A binder for this site on an RCK N-terminal domain-containing protein from Actinomycetota faces a mixed chemical problem. The surface, made of helices and loops, intersperses small and bulky nonpolar residues with arginines and glutamates. Covering the greasy parts favors association, but covering a charge strips away its water, a cost that only a suitable partner can repay.

Target sequence: MHPIERLRMVARAAGEGPALVAQEAAGALVAFGDDPAGLVTACRRLVDRQPTSGPIWWLAARVLCSSDPSTEAWRAVEELQDDRTPEQLAAALPDGAVVTVVGLGEHVGDALVRRGDLEVLLVDNDTVEPHLIRRLQRTDTVLDAVPAAGAAAAVAASDLVLFEVSAMGPGGMVASAGSHAAAAVARHADLPVWAVAGVGRVLPRRLWDALVARLHEDDEPWLAAEEVVPPDLVDKVVGPDGVQSGAEAAAAPTCPVAPELLKEAE

Starting binder, an 84-residue minibinder: SGFFKDQYDVFKDSKTSKELYDNLIELAKKYNIEENEYFKKGMKLLQNLINKLDDDNLTEEERKEQDEVLTKVYYMVGAAYLTS

The predicted pose of the binder on its target:
Amino acid sequence: MHPIERLRMVARAAGEGPALVAQEAAGALVAFGDDPAGLVTACRRLVDRQPTSGPIWWLAARVLCSSDPSTEAWRAVEELQDDRTPEQLAAALPDGAVVTVVGLGEHVGDALVRRGDLEVLLVDNDTVEPHLIRRLQRTDTVLDAVPAAGAAAAVAASDLVLFEVSAMGPGGMVASAGSHAAAAVARHADLPVWAVAGVGRVLPRRLWDALVARLHEDDEPWLAAEEVVPPDLVDKVVGPDGVQSGAEAAAAPTCPVAPELLKEAE
Amino acid sequence: SGFFKDQYDVFKDSKTSKELYDNLIELAKKYNIEENEYFKKGMKLLQNLINKLDDDNLTEEERKEQDEVLTKVYYMVGAAYLTS
């Protein structure tokens, strides 16, 4: 295997998912071992460029609060690489289920590939990466693309609604645009709604509030790629340790609050 | 798309360390990081590797050395992006 290809296997070479970006970022943060001011600048820059990525806030907070930032960055990489969320989700999904998926995140995509046998109604939001679709197509997955206007019909035909969370906290979940509407339709129809929150996606209150403030700076939220889903619409959260309620998941963030991340740029 | 995707593509698509050097210069121009001290340091490490090793005839030990240096270069260029 070529050395460069080996490097990119750690970073899951073809994608730009939040966990992959956080792994790339963590590697770059190691370079600041002797440059504390540069580290603060780099962590703020990461959050500015990926403002709704839970793993980026989680990484930056851990590194900034650590007495050994380089070691902490490598620990974060290992945790992201060892994330069992796809395995937990694959094990939890019912046999023969028809699932409406809003957006197709890296962890949901991996779980569906591990199953390989489900019927998936994928609500199209133009943000789904083609490599995830190709991976699913190499399995026995029955995959149908659903335009946004057809989301309610897809939900009605499904056993559950599933979406991947970019970040969550006490006030809810950030997910692909369309997730809120699909969750509301599912609730009305008494269908279960599951959110998927991998490593680094659960934030403490102060970081969650700062993240949401960045999201709410948008003057045209109906055009945004992501939105906040209210927590009362979500029945279960699937994460690295298995299936929890939303309240149980939100109570156990895995990073500190780094004050440097709360001073937002004007 | 983004810097990290572009950087990955540069490393993936470069067939030799010398080709990688030239492609990293172009990446650095695109993101305006040529004068960043982390970038200069990374390129110095890469130049030293180019001077030391023959990409066509690597021993197992030399291949491990190349992997370590290229990993450092990769992350130093990332650090240049984050401080520019």

Every structure and outcome here comes from a computer model of the interface, not from an experiment. Each variant is built on the best design so far and compared with it.

## Variant 1

How does Y38→H/Q66→N fare? The binder's Y38, in helix 3, lies against target A31 and F32 and hydrogen-bonds to D35, while its Q66 grazes target P3.

The pair is predicted to diminish binding, and the model cannot place the binder reliably. Histidine's smaller, more polar ring may cover the patch less well, though either substitution could be responsible.

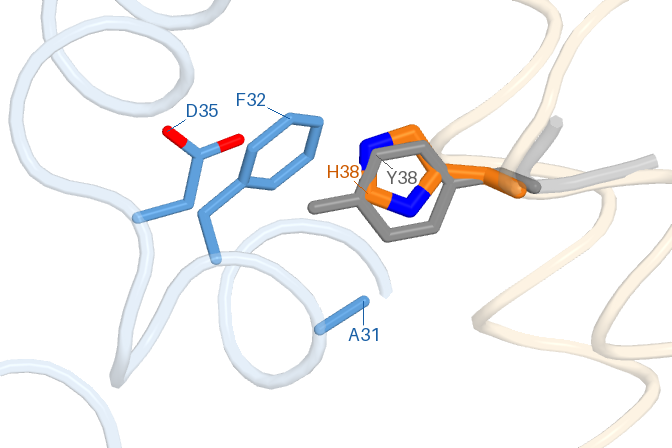
Y38→H near target A31, F32 and D35, with the old side chain in gray, the new one in orange and target residues in blue. Dashes in these pictures mark polar contacts in a single prediction; only those that persist from model to model count as bonds in the text.

## Variant 2

What follows from Y8→L/Y81→H? The binder's Y8, in helix 1, touches target R8 and A13; its Y81, in helix 4, rests on target R49 and hydrogen-bonds to it.

This variant scores below the starting design, with no dependable docking. Aromatic faces pair well with arginine, so removing one ring and shrinking another may explain the result.

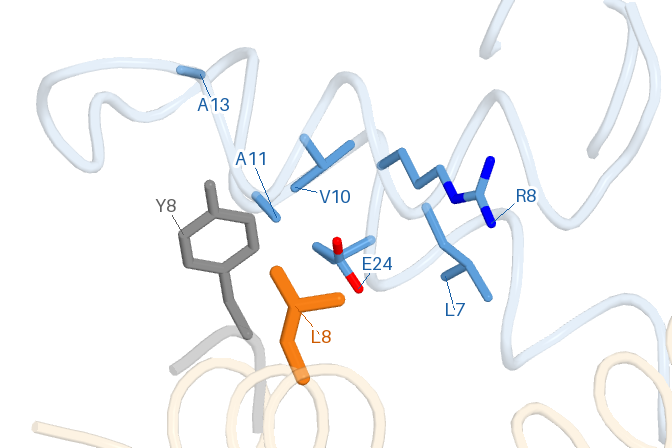
Y8→L with target L7, R8, A13 and E24.

## Variant 3

What if the pair is Q7→F/Y8→L? The binder's Q7 has no lasting target contact, and Y8 again starts against target R8 and A13.

Affinity is expected to fall sharply, and the binder's position is uncertain. A ring at position 7 does not appear to replace the one at 8, although leucine is not tested alone.

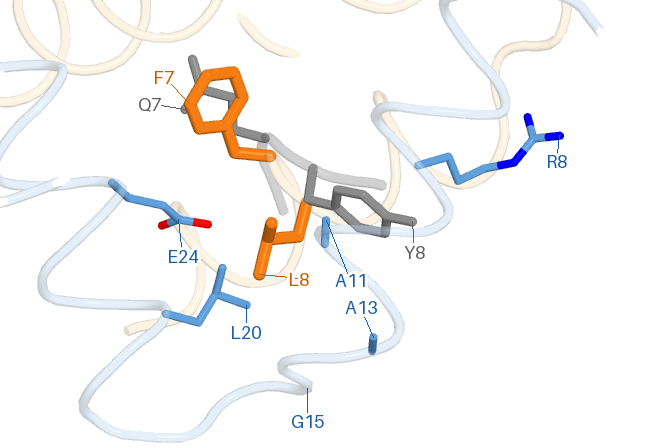
Q7→F/Y8→L with target R8, A13, L20 and E24.

## Variant 4

What does Y8→F/R63→Q do? It removes the hydroxyl from the binder ring beside target R8 and A13, and neutralizes a helix 4 arginine close to the like charge of target R6.

The variant scores below the starting design. F8 meets target I4, E5 and R8, binder Y74 gains contact with target I4, and Q63 has no steady partner. Relieving repulsion would ordinarily help, and the contacts do not explain the decline.

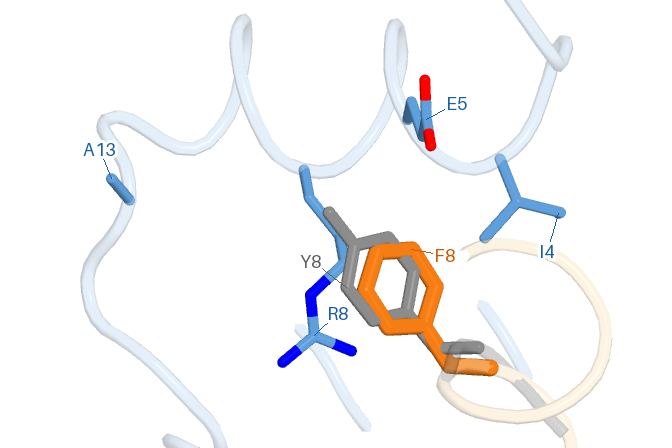
Y8→F with target I4, E5, R8 and A13.

## Variant 5

How does Y75→K compare? The binder's Y75, in helix 4, covers target L7, G27, A28 and W74.

Lysine is predicted to diminish binding, and no reliable arrangement emerges. Glycine and alanine leave a shallow, nonpolar surface that probably suits a flat ring better than a flexible, charged chain.

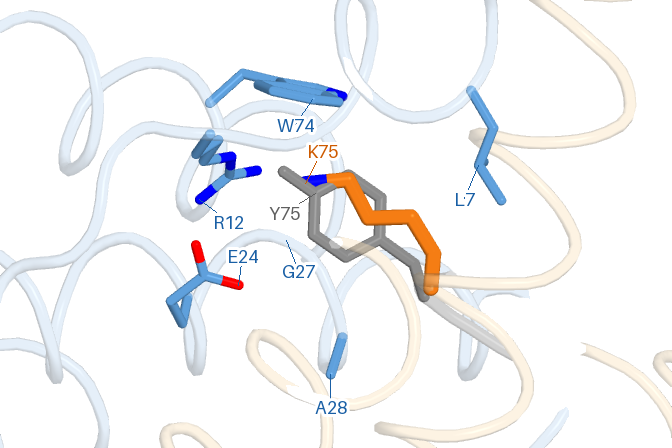
Y75→K with target L7, G27, A28 and W74.

## Variant 6

What comes of S17→T/T83→D? The binder's S17, in helix 2, makes no regular target contact, while T83 ends helix 4 against target F32.

The pair is expected to enhance affinity, and both substitutions are carried forward. T17 still has no partner, but D83 keeps F32 and forms a backbone hydrogen bond with target R45. Binder L82 also bonds to R45 through the backbone and gains target L29 and F32. Hydrogen bonds from binder Y38 to D35, Y81 to R49 and S84 to R45 are lost. Closer seating of the helix end may outweigh those losses, though neither substitution is isolated.

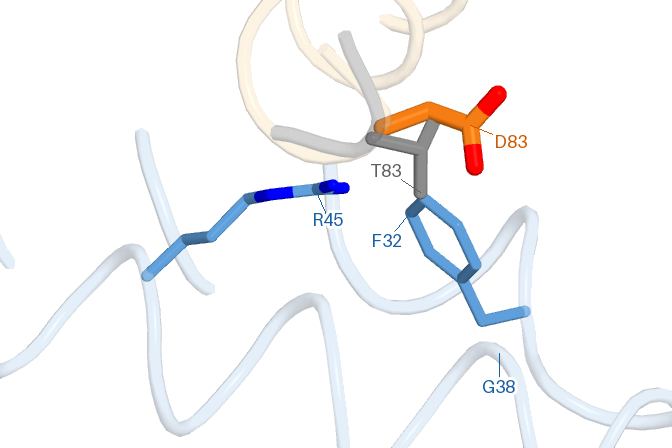
T83→D with target F32, G38 and R45.

## Variant 7

What does Y75→K do in this new background, where the binder's tyrosine touches target G27, A28 and W74?

It scores far below the best design so far, and the model finds no trustworthy placement. The rearranged helix end apparently cannot make up for the missing ring.

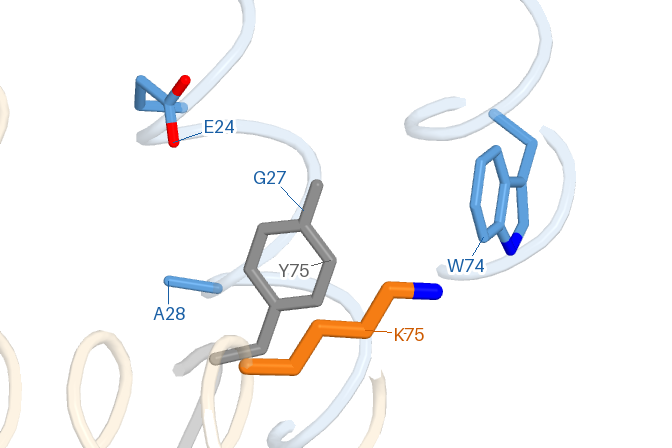
Y75→K with target E24, G27, A28 and W74.

## Variant 8

How does Q47→E/D83→T turn out? The binder's Q47, in helix 3, has no steady target partner; D83 contacts target F32 and R45.

The pair is expected to reduce affinity. E47 makes no lasting contact, and T83 keeps only F32. Binder Y38 and S84 recover their hydrogen bonds, but L82 loses its added contacts. This reversal suggests that D83 helps seat its neighbor, although E47 could also contribute to the decline.

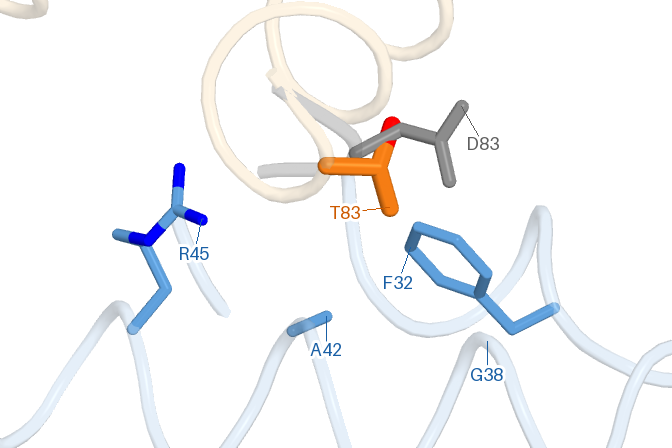
D83→T with target F32, A42 and R45.

## Variant 9

What happens with L53→Y/Y75→K? The binder's L53 sits in a loop without regular target contact, and Y75 lies over target G27, A28 and W74.

A large loss of binding is predicted, with the docking unresolved. Lysine alone does similar damage, so it is the likely cause.

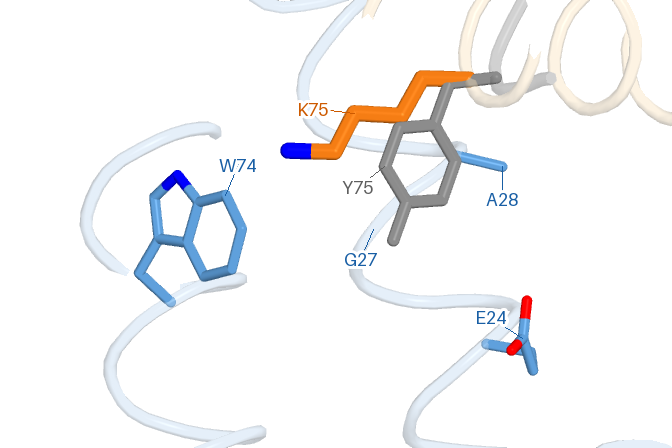
Y75→K beside target G27, A28 and W74.

## Variant 10

What about Y75→E, which puts a negative charge in place of the binder ring on target G27, A28 and W74?

Glutamate scores below the best design so far. The binder shifts: E75 touches target G27 and V30 but not A28 or W74, and binder L82 picks up A28. With both charges disfavored, the patch seems to prefer an uncharged ring.

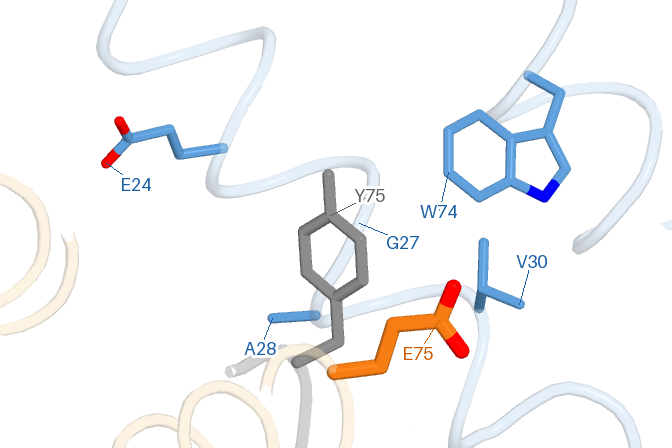
Y75→E with target G27, A28, V30 and W74.

## Variant 11

What is the effect of Y74→K? This binder tyrosine, in helix 4, touches target I4 and E24 and hydrogen-bonds to E24.

Lysine is predicted to boost binding greatly and is kept. K74 lies along E24 and forms a salt bridge with it. The binder repositions, its F4 gaining target V21 and A28 and its K5 moving from target E16 to L20. Unlike lysine at 75, this one finds an opposite charge, which probably accounts for the gain together with the better seating of F4.

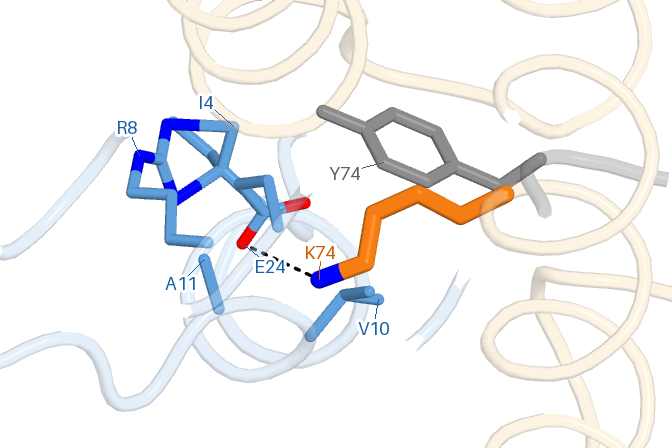
Y74→K with target I4, R8, V10 and E24.

## Variant 12

How does F4→W fare? The binder's F4, in helix 1, now nestles among target V21, E24, A25 and A28.

Predicted binding is essentially unchanged, so F4 stays. W4 keeps these contacts except A28, while binder K5 leaves target L20 for a salt bridge with E16. The site seems to accept either ring without rewarding extra bulk.

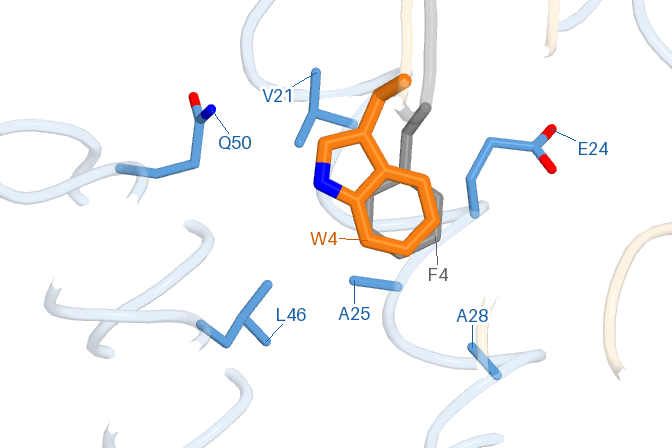
F4→W with target V21, E24, A25 and A28.

## Variant 13

What results from Q7→N/K64→E? The binder's Q7 only brushes target E24, and K64, in helix 4, has no persistent contact.

This variant scores above the best design so far, and both substitutions are retained. N7 has no steady partner and E64 just reaches target R8, but the binder shifts. Its E60 forms a salt bridge with R8, its F4 reaches target L46, and its L20 meets target L7. Binder R63 and Q66 leave target R6, ending a like-charge encounter and a hydrogen bond, respectively. A more acidic helix 4 plausibly suits this arginine-rich loop, though the credit cannot be divided.

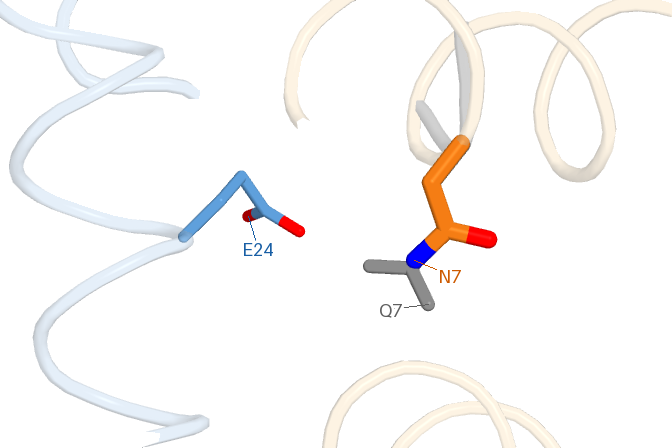
Q7→N with target E24.

## Variant 14

How does Y8→W/Y75→H compare? The binder's Y8 now rests on target L20 and E24, and its Y75 on target E24, G27 and W74.

The variant scores about level with the best design so far and is not adopted. W8 adds target V10 and A13, H75 keeps G27 and W74 but loses E24, and binder D67 no longer lies against target R8. Both positions remain aromatic, which may explain the tolerance, though a gain at one could mask a loss at the other.

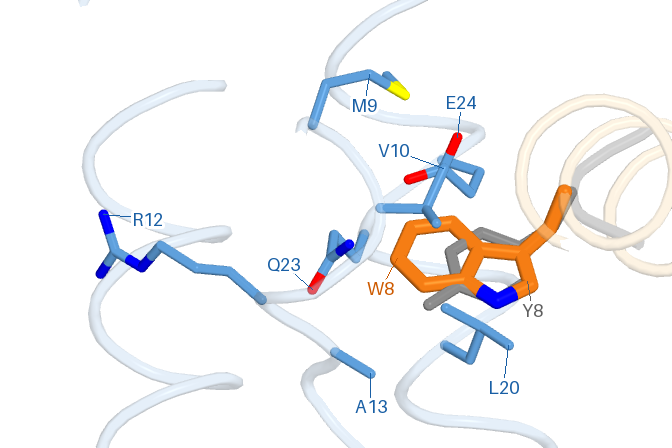
Y8→W with target V10, A13, L20 and E24.

## What the target wants

The overall best is variant 13, carrying Q7→N/S17→T/K64→E/Y74→K/T83→D. It scores far above the starting design, and its interface is modelled with confidence.

Final sequence: SGFFKDNYDVFKDSKTTKELYDNLIELAKKYNIEENEYFKKGMKLLQNLINKLDDDNLTEEEREEQDEVLTKVKYMVGAAYLDS

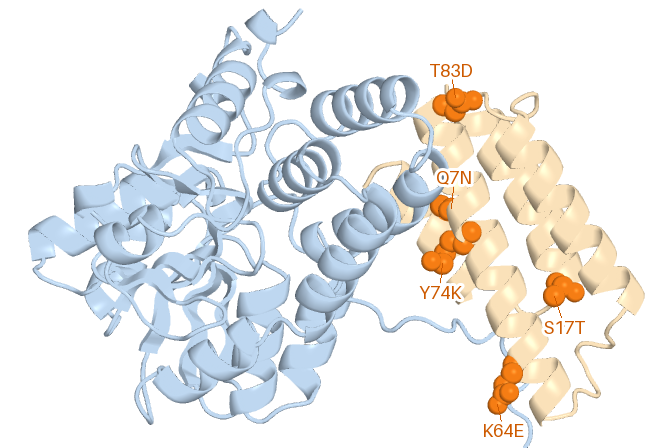
The final complex, with the target in pale blue, the binder in pale orange and side chains that differ from the start as orange spheres.

The predictions favor a binder whose helix 4 carries most of the interface, supported by helix 1. They favor lysine at binder position 74, paired with target E24, and an uncharged ring at 75, over target G27 and W74. Aromatic residues suit position 4, among target V21, A25, A28 and L46, and position 8, against target L20 and E24.

At the helix end, the favored arrangement sets binder L82 among target L29, F32, A42 and L46, with D83 beside F32 and R45. Acidic binder residues E60 and D67 pair with target R8, although binder R63 remains near that like charge. Binder Y38 covers target A31 and F32, and Y81 lies against target R49.

The clearest thing to avoid is a charge at binder position 75, especially lysine. Leucine or phenylalanine at 8 and histidine at 38 or 81 also look unfavorable, but that evidence comes only from paired substitutions.